A nanobody against a Hymenobacter TonB family protein

We began with a nanobody that laid its CDR3 loop along a strand of its target, a TonB family protein from Hymenobacter, while its other loops and framework met the neighbouring helices. All structures and binding effects here were computed, not measured in a laboratory.

The target sequence: MQQDSMRAALFWSKTPLLKRGIGQRFERKQLIPEDNTYFSYIARMISFPVEAMRAMTEGTVTMRLTIDAAGRVVDSKLVESTIPTGAAGEASMVQQAQCVLRQVRFEPSTGGSEEVLRVSYAVN

The starting binder: QVQLQESGGGLEQPGGSLRLSCATSGVSFETESEGWYRQAPGKQRELVATFLKNGKKDYADFVEGRFTISRDNAKNTVYLQMNGLRPEDTAVYYCHAVVPLPVKLLNIRYWGQGTQVTVSS

Predicted starting complex, target first:
Amino acid sequence: MQQDSMRAALFWSKTPLLKRGIGQRFERKQLIPEDNTYFSYIARMISFPVEAMRAMTEGTVTMRLTIDAAGRVVDSKLVESTIPTGAAGEASMVQQAQCVLRQVRFEPSTGGSEEVLRVSYAVN
Amino acid sequence: QVQLQESGGGLEQPGGSLRLSCATSGVSFETESEGWYRQAPGKQRELVATFLKNGKKDYADFVEGRFTISRDNAKNTVYLQMNGLRPEDTAVYYCHAVVPLPVKLLNIRYWGQGTQVTVSS
């Protein structure tokens, strides 16, 4: 955890800031090229927890992020999950998604905003 | 496109050894994990050994030091050296990889076709 947090901080210091509305654009299949670049950085930071890997647990985690005017994520909340309740690794999968998404940075704006993002584990 | 191809299975005596190989293509150095699962008849597929993203190796408890996972990056090949084989190791062994798809915040699990390992009683 501590090593992963330090690595994540170095990663974000080198990436461009995300444009707000990226969650809605993803859901509407209207991603712009910058969004794809940002998703690439985010996806590289998401790790499949060992407990879930061992148990072959799968599913999608939907997170609501609260973002302040400076573009920092100040809260994250699980709003939906397709991971079977009580499945081995469920808590770790949610925690991993939260950990990564709280480190995301957005462009500054005149006020706060919310983003809804989905993280999917291992479904082909 | 990710493809995994296993080899090295076969029939062995108790206490014997086998080396499984998994040649991979379409997988970058940034894979989440690469390793091996097995499935015996009537049982669920279970982890045997894997490399994790941080370079750490993870082994199932039943391995008990008998198996060693290794990797040749020049050949994009992951190996499972199996020593001290027992009849209960009889199973189909599957090569396995977890690969992120950056454009969709998604990790995808890929499997090989499997290779049979049989340890006679």

Counting sequentially along each chain, without an antibody numbering scheme, binder Leu105 and Asn107 made backbone hydrogen bonds with the target strand at Ser120 and Ala122. Nearby, the binder's framework covered target Met53, Arg54 and Met56. Each mutant was compared with the parent sequence, meaning the best design up to that point.

Swapping in Arg109Leu, in CDR3, gave a much stronger predicted binder. The arginine had rested against target Met56 and Ala122. Leucine touched Met53 instead, and its backbone hydrogen-bonded with Ala122 and Asn124. A compact hydrophobic side chain probably suited this methionine-rich patch and let the strand pairing extend. We carried the mutation forward.

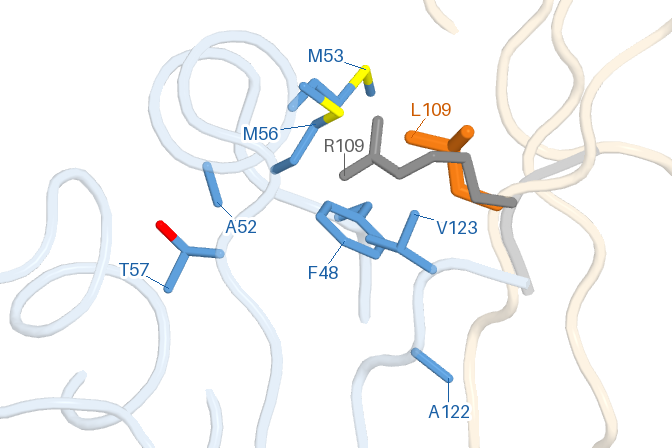
Arg109Leu, with the old side chain gray, the new one orange, and target residues including Met53, Met56 and Ala122 blue. Here and below, any dashes link polar atoms that lie close in one sampled model; the description keeps to bonds found in a majority of the models.

Next door, Ile108Thr was a predicted improvement on the parent sequence. Isoleucine had touched target Asn124, whereas threonine reached Ala122 as well, and binder Leu105 picked up target Ile46. A smaller, more polar residue that still favors a strand may have fitted better beside the asparagine. This mutation was also kept.

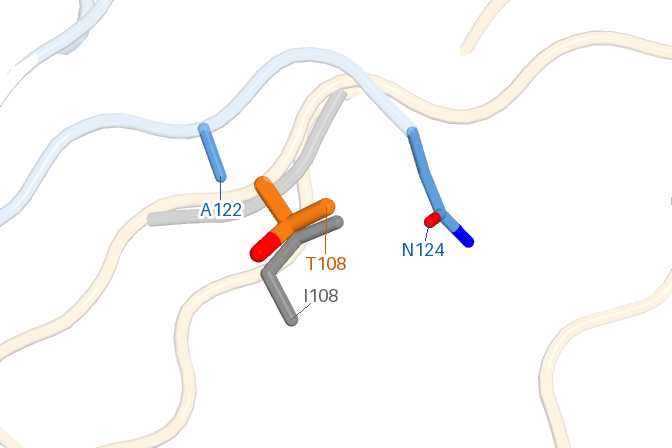
Ile108Thr beside target Ala122 and Asn124.

With Glu32Lys, in CDR1, predicted affinity fell sharply. Glutamate had touched target Ser47 and hydrogen-bonded to the Phe48 backbone. Lysine bonded instead to the backbone of Ala43, Arg44 and Ile46, while binder Lys53 lost its own bonds to the latter two. The new lysine apparently competed for carbonyls that already had a partner.

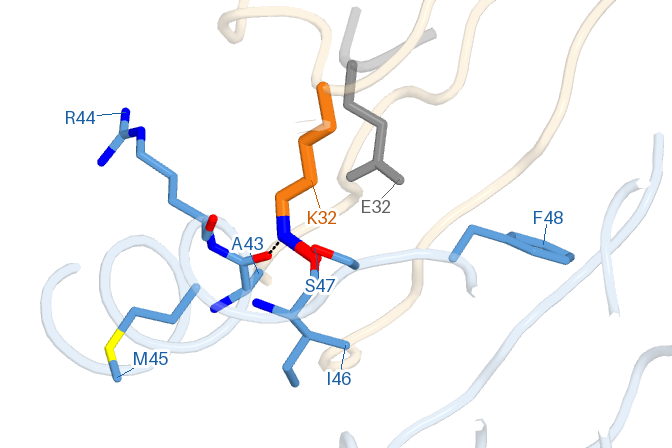
Glu32Lys with the target stretch from Ala43 to Phe48.

Carrying Asp58Tyr, in CDR2, the mutant was expected to bind like the parent sequence. Aspartate had formed a salt bridge with target Arg54. Tyrosine hydrogen-bonded to that arginine and lay against both it and Val50, plausibly making up for the lost charge pair. Asp58 stayed.

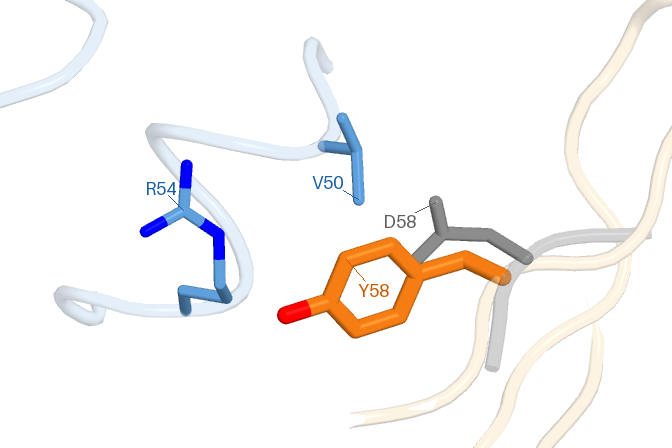
Asp58Tyr beside target Val50 and Arg54.

For Pro102Val, in CDR3, the computed verdict was a large loss. Both residues touched target Ser40 and Ala43, so the local contacts explained little, although binder Leu105 lost target Ile46. Proline restricts the backbone, and it may have held the loop in a useful shape.

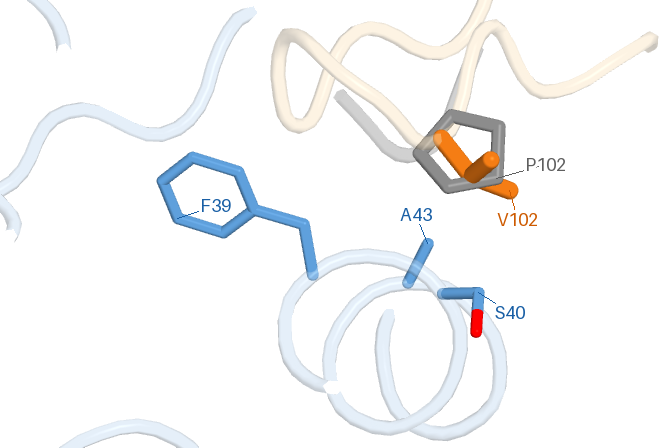
Pro102Val with target Phe39, Ser40 and Ala43.

Putting Leu106Arg into CDR3 left a weaker predicted binder. Leucine had lain against target Ser120 and Tyr121, and arginine kept the serine but exchanged Tyr121 for Ala122. A long, charged side chain was perhaps a poorer cover for this part of the strand.

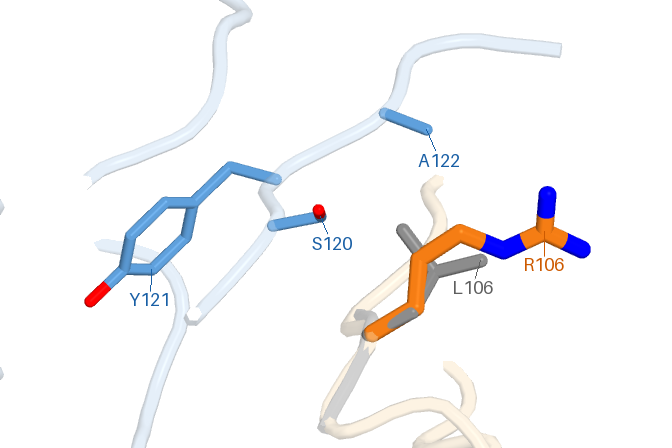
Leu106Arg beside target Ser120, Tyr121 and Ala122.

Thr108Phe came out as a major predicted regression from the parent sequence. Like threonine, phenylalanine touched target Ala122 and Asn124, but binder Tyr110 lost its contact with Asn124 and Trp111 gained one. The ring may have disturbed its neighbours, in keeping with the earlier preference for threonine over the larger isoleucine.

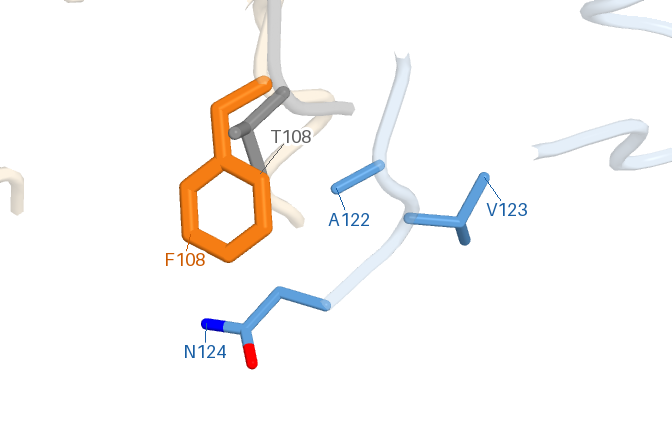
Thr108Phe with target Ala122, Val123 and Asn124.

With Leu106His, modelled affinity dropped steeply. Histidine, like arginine, kept target Ser120 and traded Tyr121 for Ala122. Together the two mutants suggested a preference for a hydrophobic residue here, though the contacts did not explain why histidine cost more.

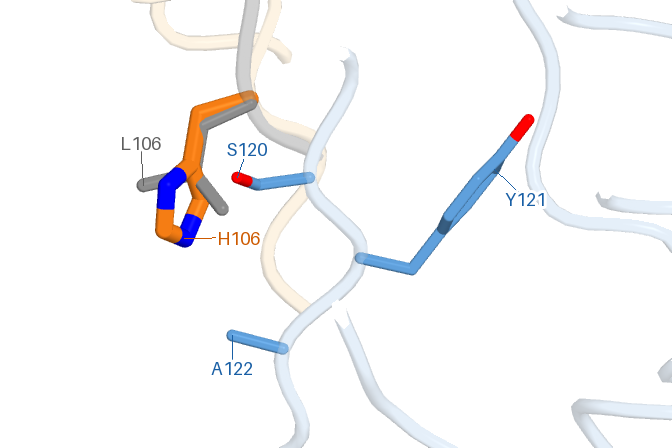
Leu106His beside target Ser120, Tyr121 and Ala122.

Carrying Asn107Phe, in CDR3, the nanobody was predicted to bind better than the parent sequence. Asparagine's hydrogen bond to the backbone of target Ile46 disappeared, but the strand pairing with Ser120 and Ala122 survived. The ring settled among target Ala43, Ile46, Val119 and Tyr121, and binder Phe29 gained contact with target Ser40 and Ala43. Filling this hydrophobic groove between helix and strand likely outweighed losses elsewhere, including that between binder Leu106 and target Tyr121. Phe107 joined the parent sequence.

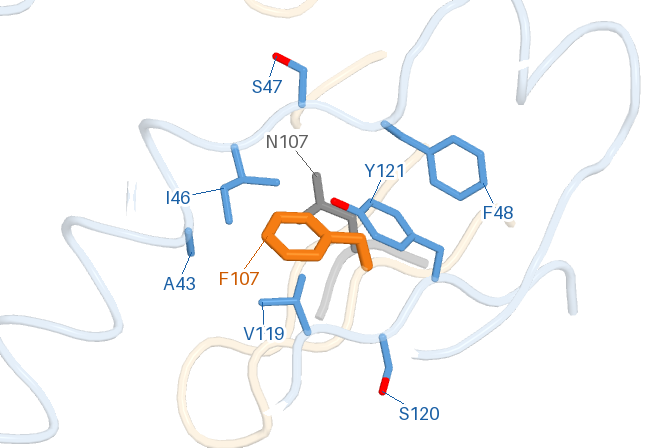
Asn107Phe among target Ala43, Ile46, Val119 and Tyr121.

For Tyr110His, at the end of CDR3, the predicted verdict was neutral. Tyrosine had leaned on target Asn124, while histidine hydrogen-bonded to it, and binder Trp111 gained a bond to that residue's backbone. Either way of meeting the asparagine seemed adequate, and Tyr110 remained.

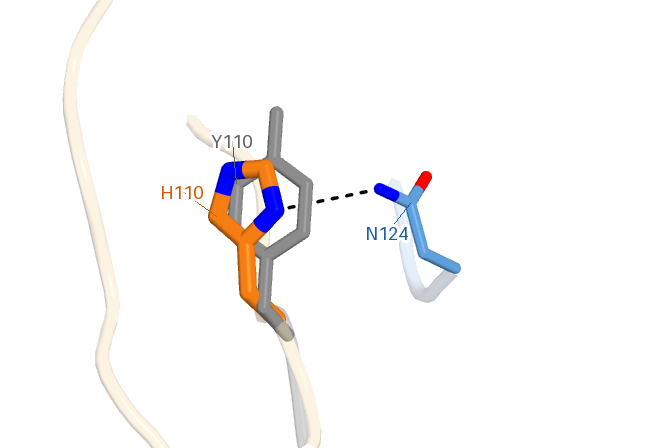
Tyr110His beside target Asn124.

Swapping in Phe107Leu weakened the computed binding. The backbone pairing held, but leucine touched target Ile46, Ser47 and Phe48, giving up Ala43, Val119 and Tyr121. Binder Phe29 also came away from the helix. Hydrophobicity alone appeared insufficient, perhaps because it took the ring's reach to span the groove.

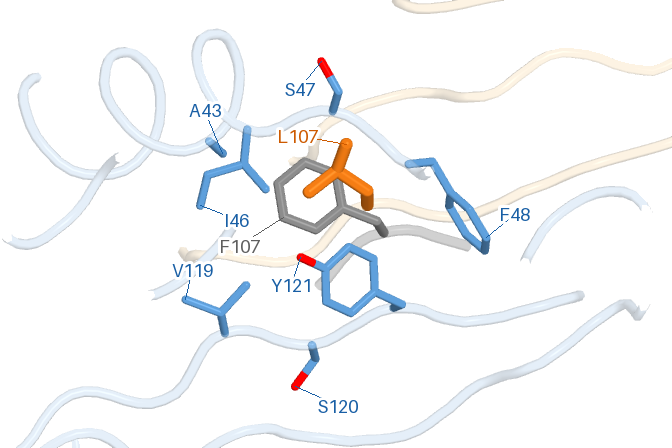
Phe107Leu with target Ala43, Ile46, Ser47, Phe48, Val119 and Tyr121.

Phe29Gly, in CDR1, was a predicted step back from the parent sequence. The ring had covered target Ser40, Ala43 and Arg44, whereas glycine made no lasting contact. The salt bridge from binder Glu30 to target Arg44 went too. Removing the side chain probably both uncovered the helix and loosened the loop.

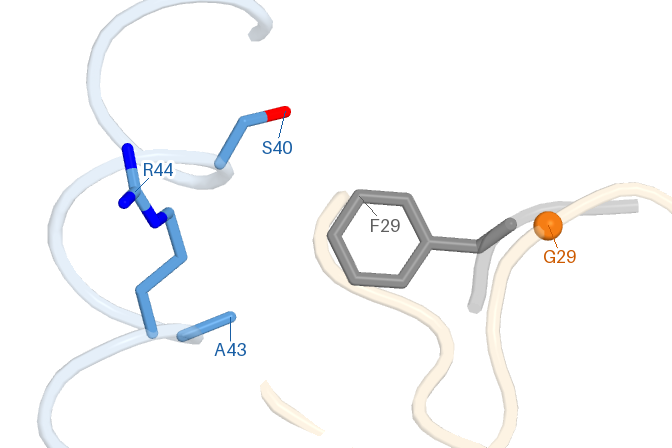
Phe29Gly beside target Ser40, Ala43 and Arg44.

With Pro102Trp, expected affinity fell. Tryptophan kept target Ser40 and Ala43 and exchanged Phe39 for Arg44, while binder Phe29 lost its hold on Ser40, Ala43 and Arg44. The indole seemed to take over that neighbour's surface and, like valine, it lacked proline's backbone constraint.

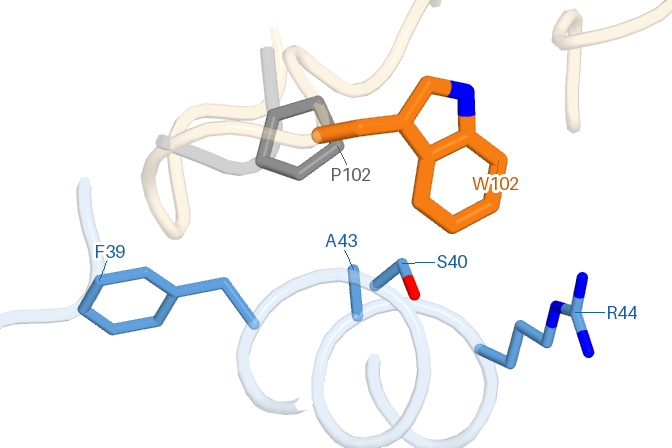
Pro102Trp with target Phe39, Ser40, Ala43 and Arg44.

Carrying Asp58Gly, the mutant was modelled as binding worse than the parent sequence. The salt bridge to target Arg54 vanished, and binder Leu47 and Leu52 lost target Arg54 and Val50 respectively. Unlike tyrosine, glycine offered nothing in exchange, which plausibly accounted for the difference.

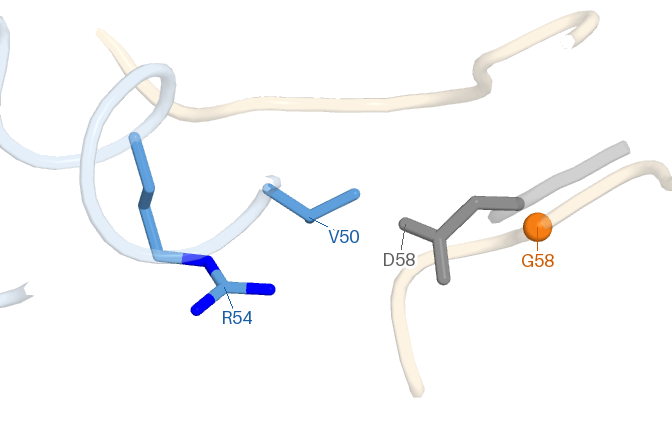
Asp58Gly beside target Val50 and Arg54.

For Leu105Ile, in CDR3, the computed verdict was a heavy loss. Isoleucine retained target Phe39, Ile42, Val119 and the backbone bond with Ser120, but lost Arg118. Farther off, binder Phe29 lost target Ala43 and Arg44, and binder Glu30 lost its salt bridge. Branching closer to the backbone may have shifted how the loops sat on the helix.

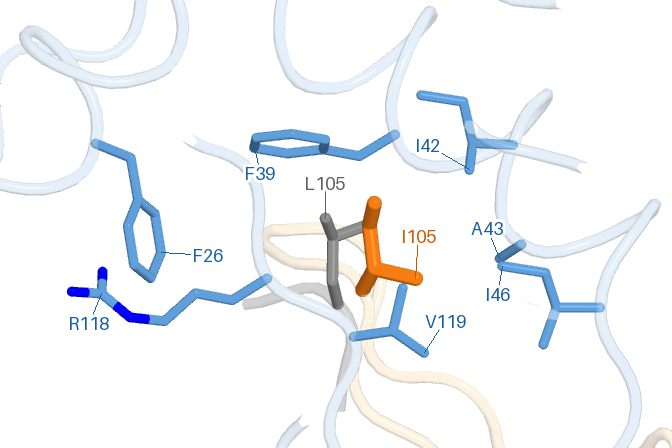
Leu105Ile among target Phe39, Ile42, Arg118 and Val119.

The best design overall therefore carried Arg109Leu, Ile108Thr and Asn107Phe. It was predicted to bind far better than the starting nanobody, and its interface was modelled with confidence.

The final binder: QVQLQESGGGLEQPGGSLRLSCATSGVSFETESEGWYRQAPGKQRELVATFLKNGKKDYADFVEGRFTISRDNAKNTVYLQMNGLRPEDTAVYYCHAVVPLPVKLLFTLYWGQGTQVTVSS

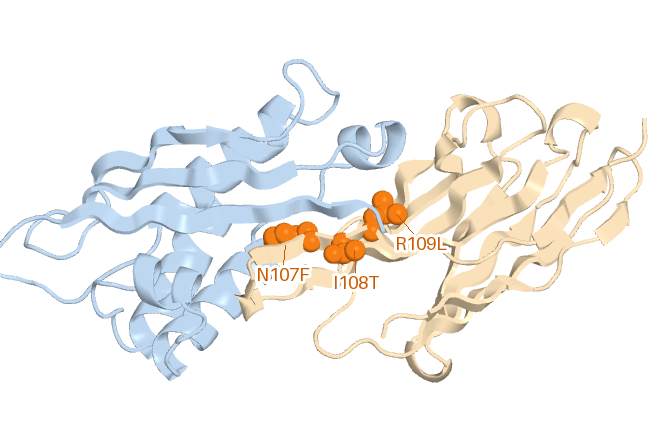
The whole final complex, with the target pale blue, the binder pale orange, and the side chains from Asn107Phe, Ile108Thr and Arg109Leu as orange spheres.

So what did this target want from a binder? The predictions favored a CDR3 paired with the target strand from Ser120 to Asn124, with hydrophobic side chains at alternating positions: leucine at 105 against target Phe39 and Ile42, phenylalanine at 107 between helix and strand, and leucine at 109 against target Met53. Between these, they preferred leucine at 106 and the small, polar threonine at 108.

Around that core, they favored binder Pro102 and Phe29 on the helix, Glu32 and Lys53 bonded to separate parts of the target backbone, and a residue at 58 able to engage target Arg54. Position 110 accepted tyrosine or histidine. They argued against bulk at 108, polar or charged replacements at 106, lysine at 32, glycine at 29 or 58, and giving up the proline. Even hydrophobic substitutes at 105 and 107 lowered predicted affinity, so shape appeared to matter there as well as chemistry.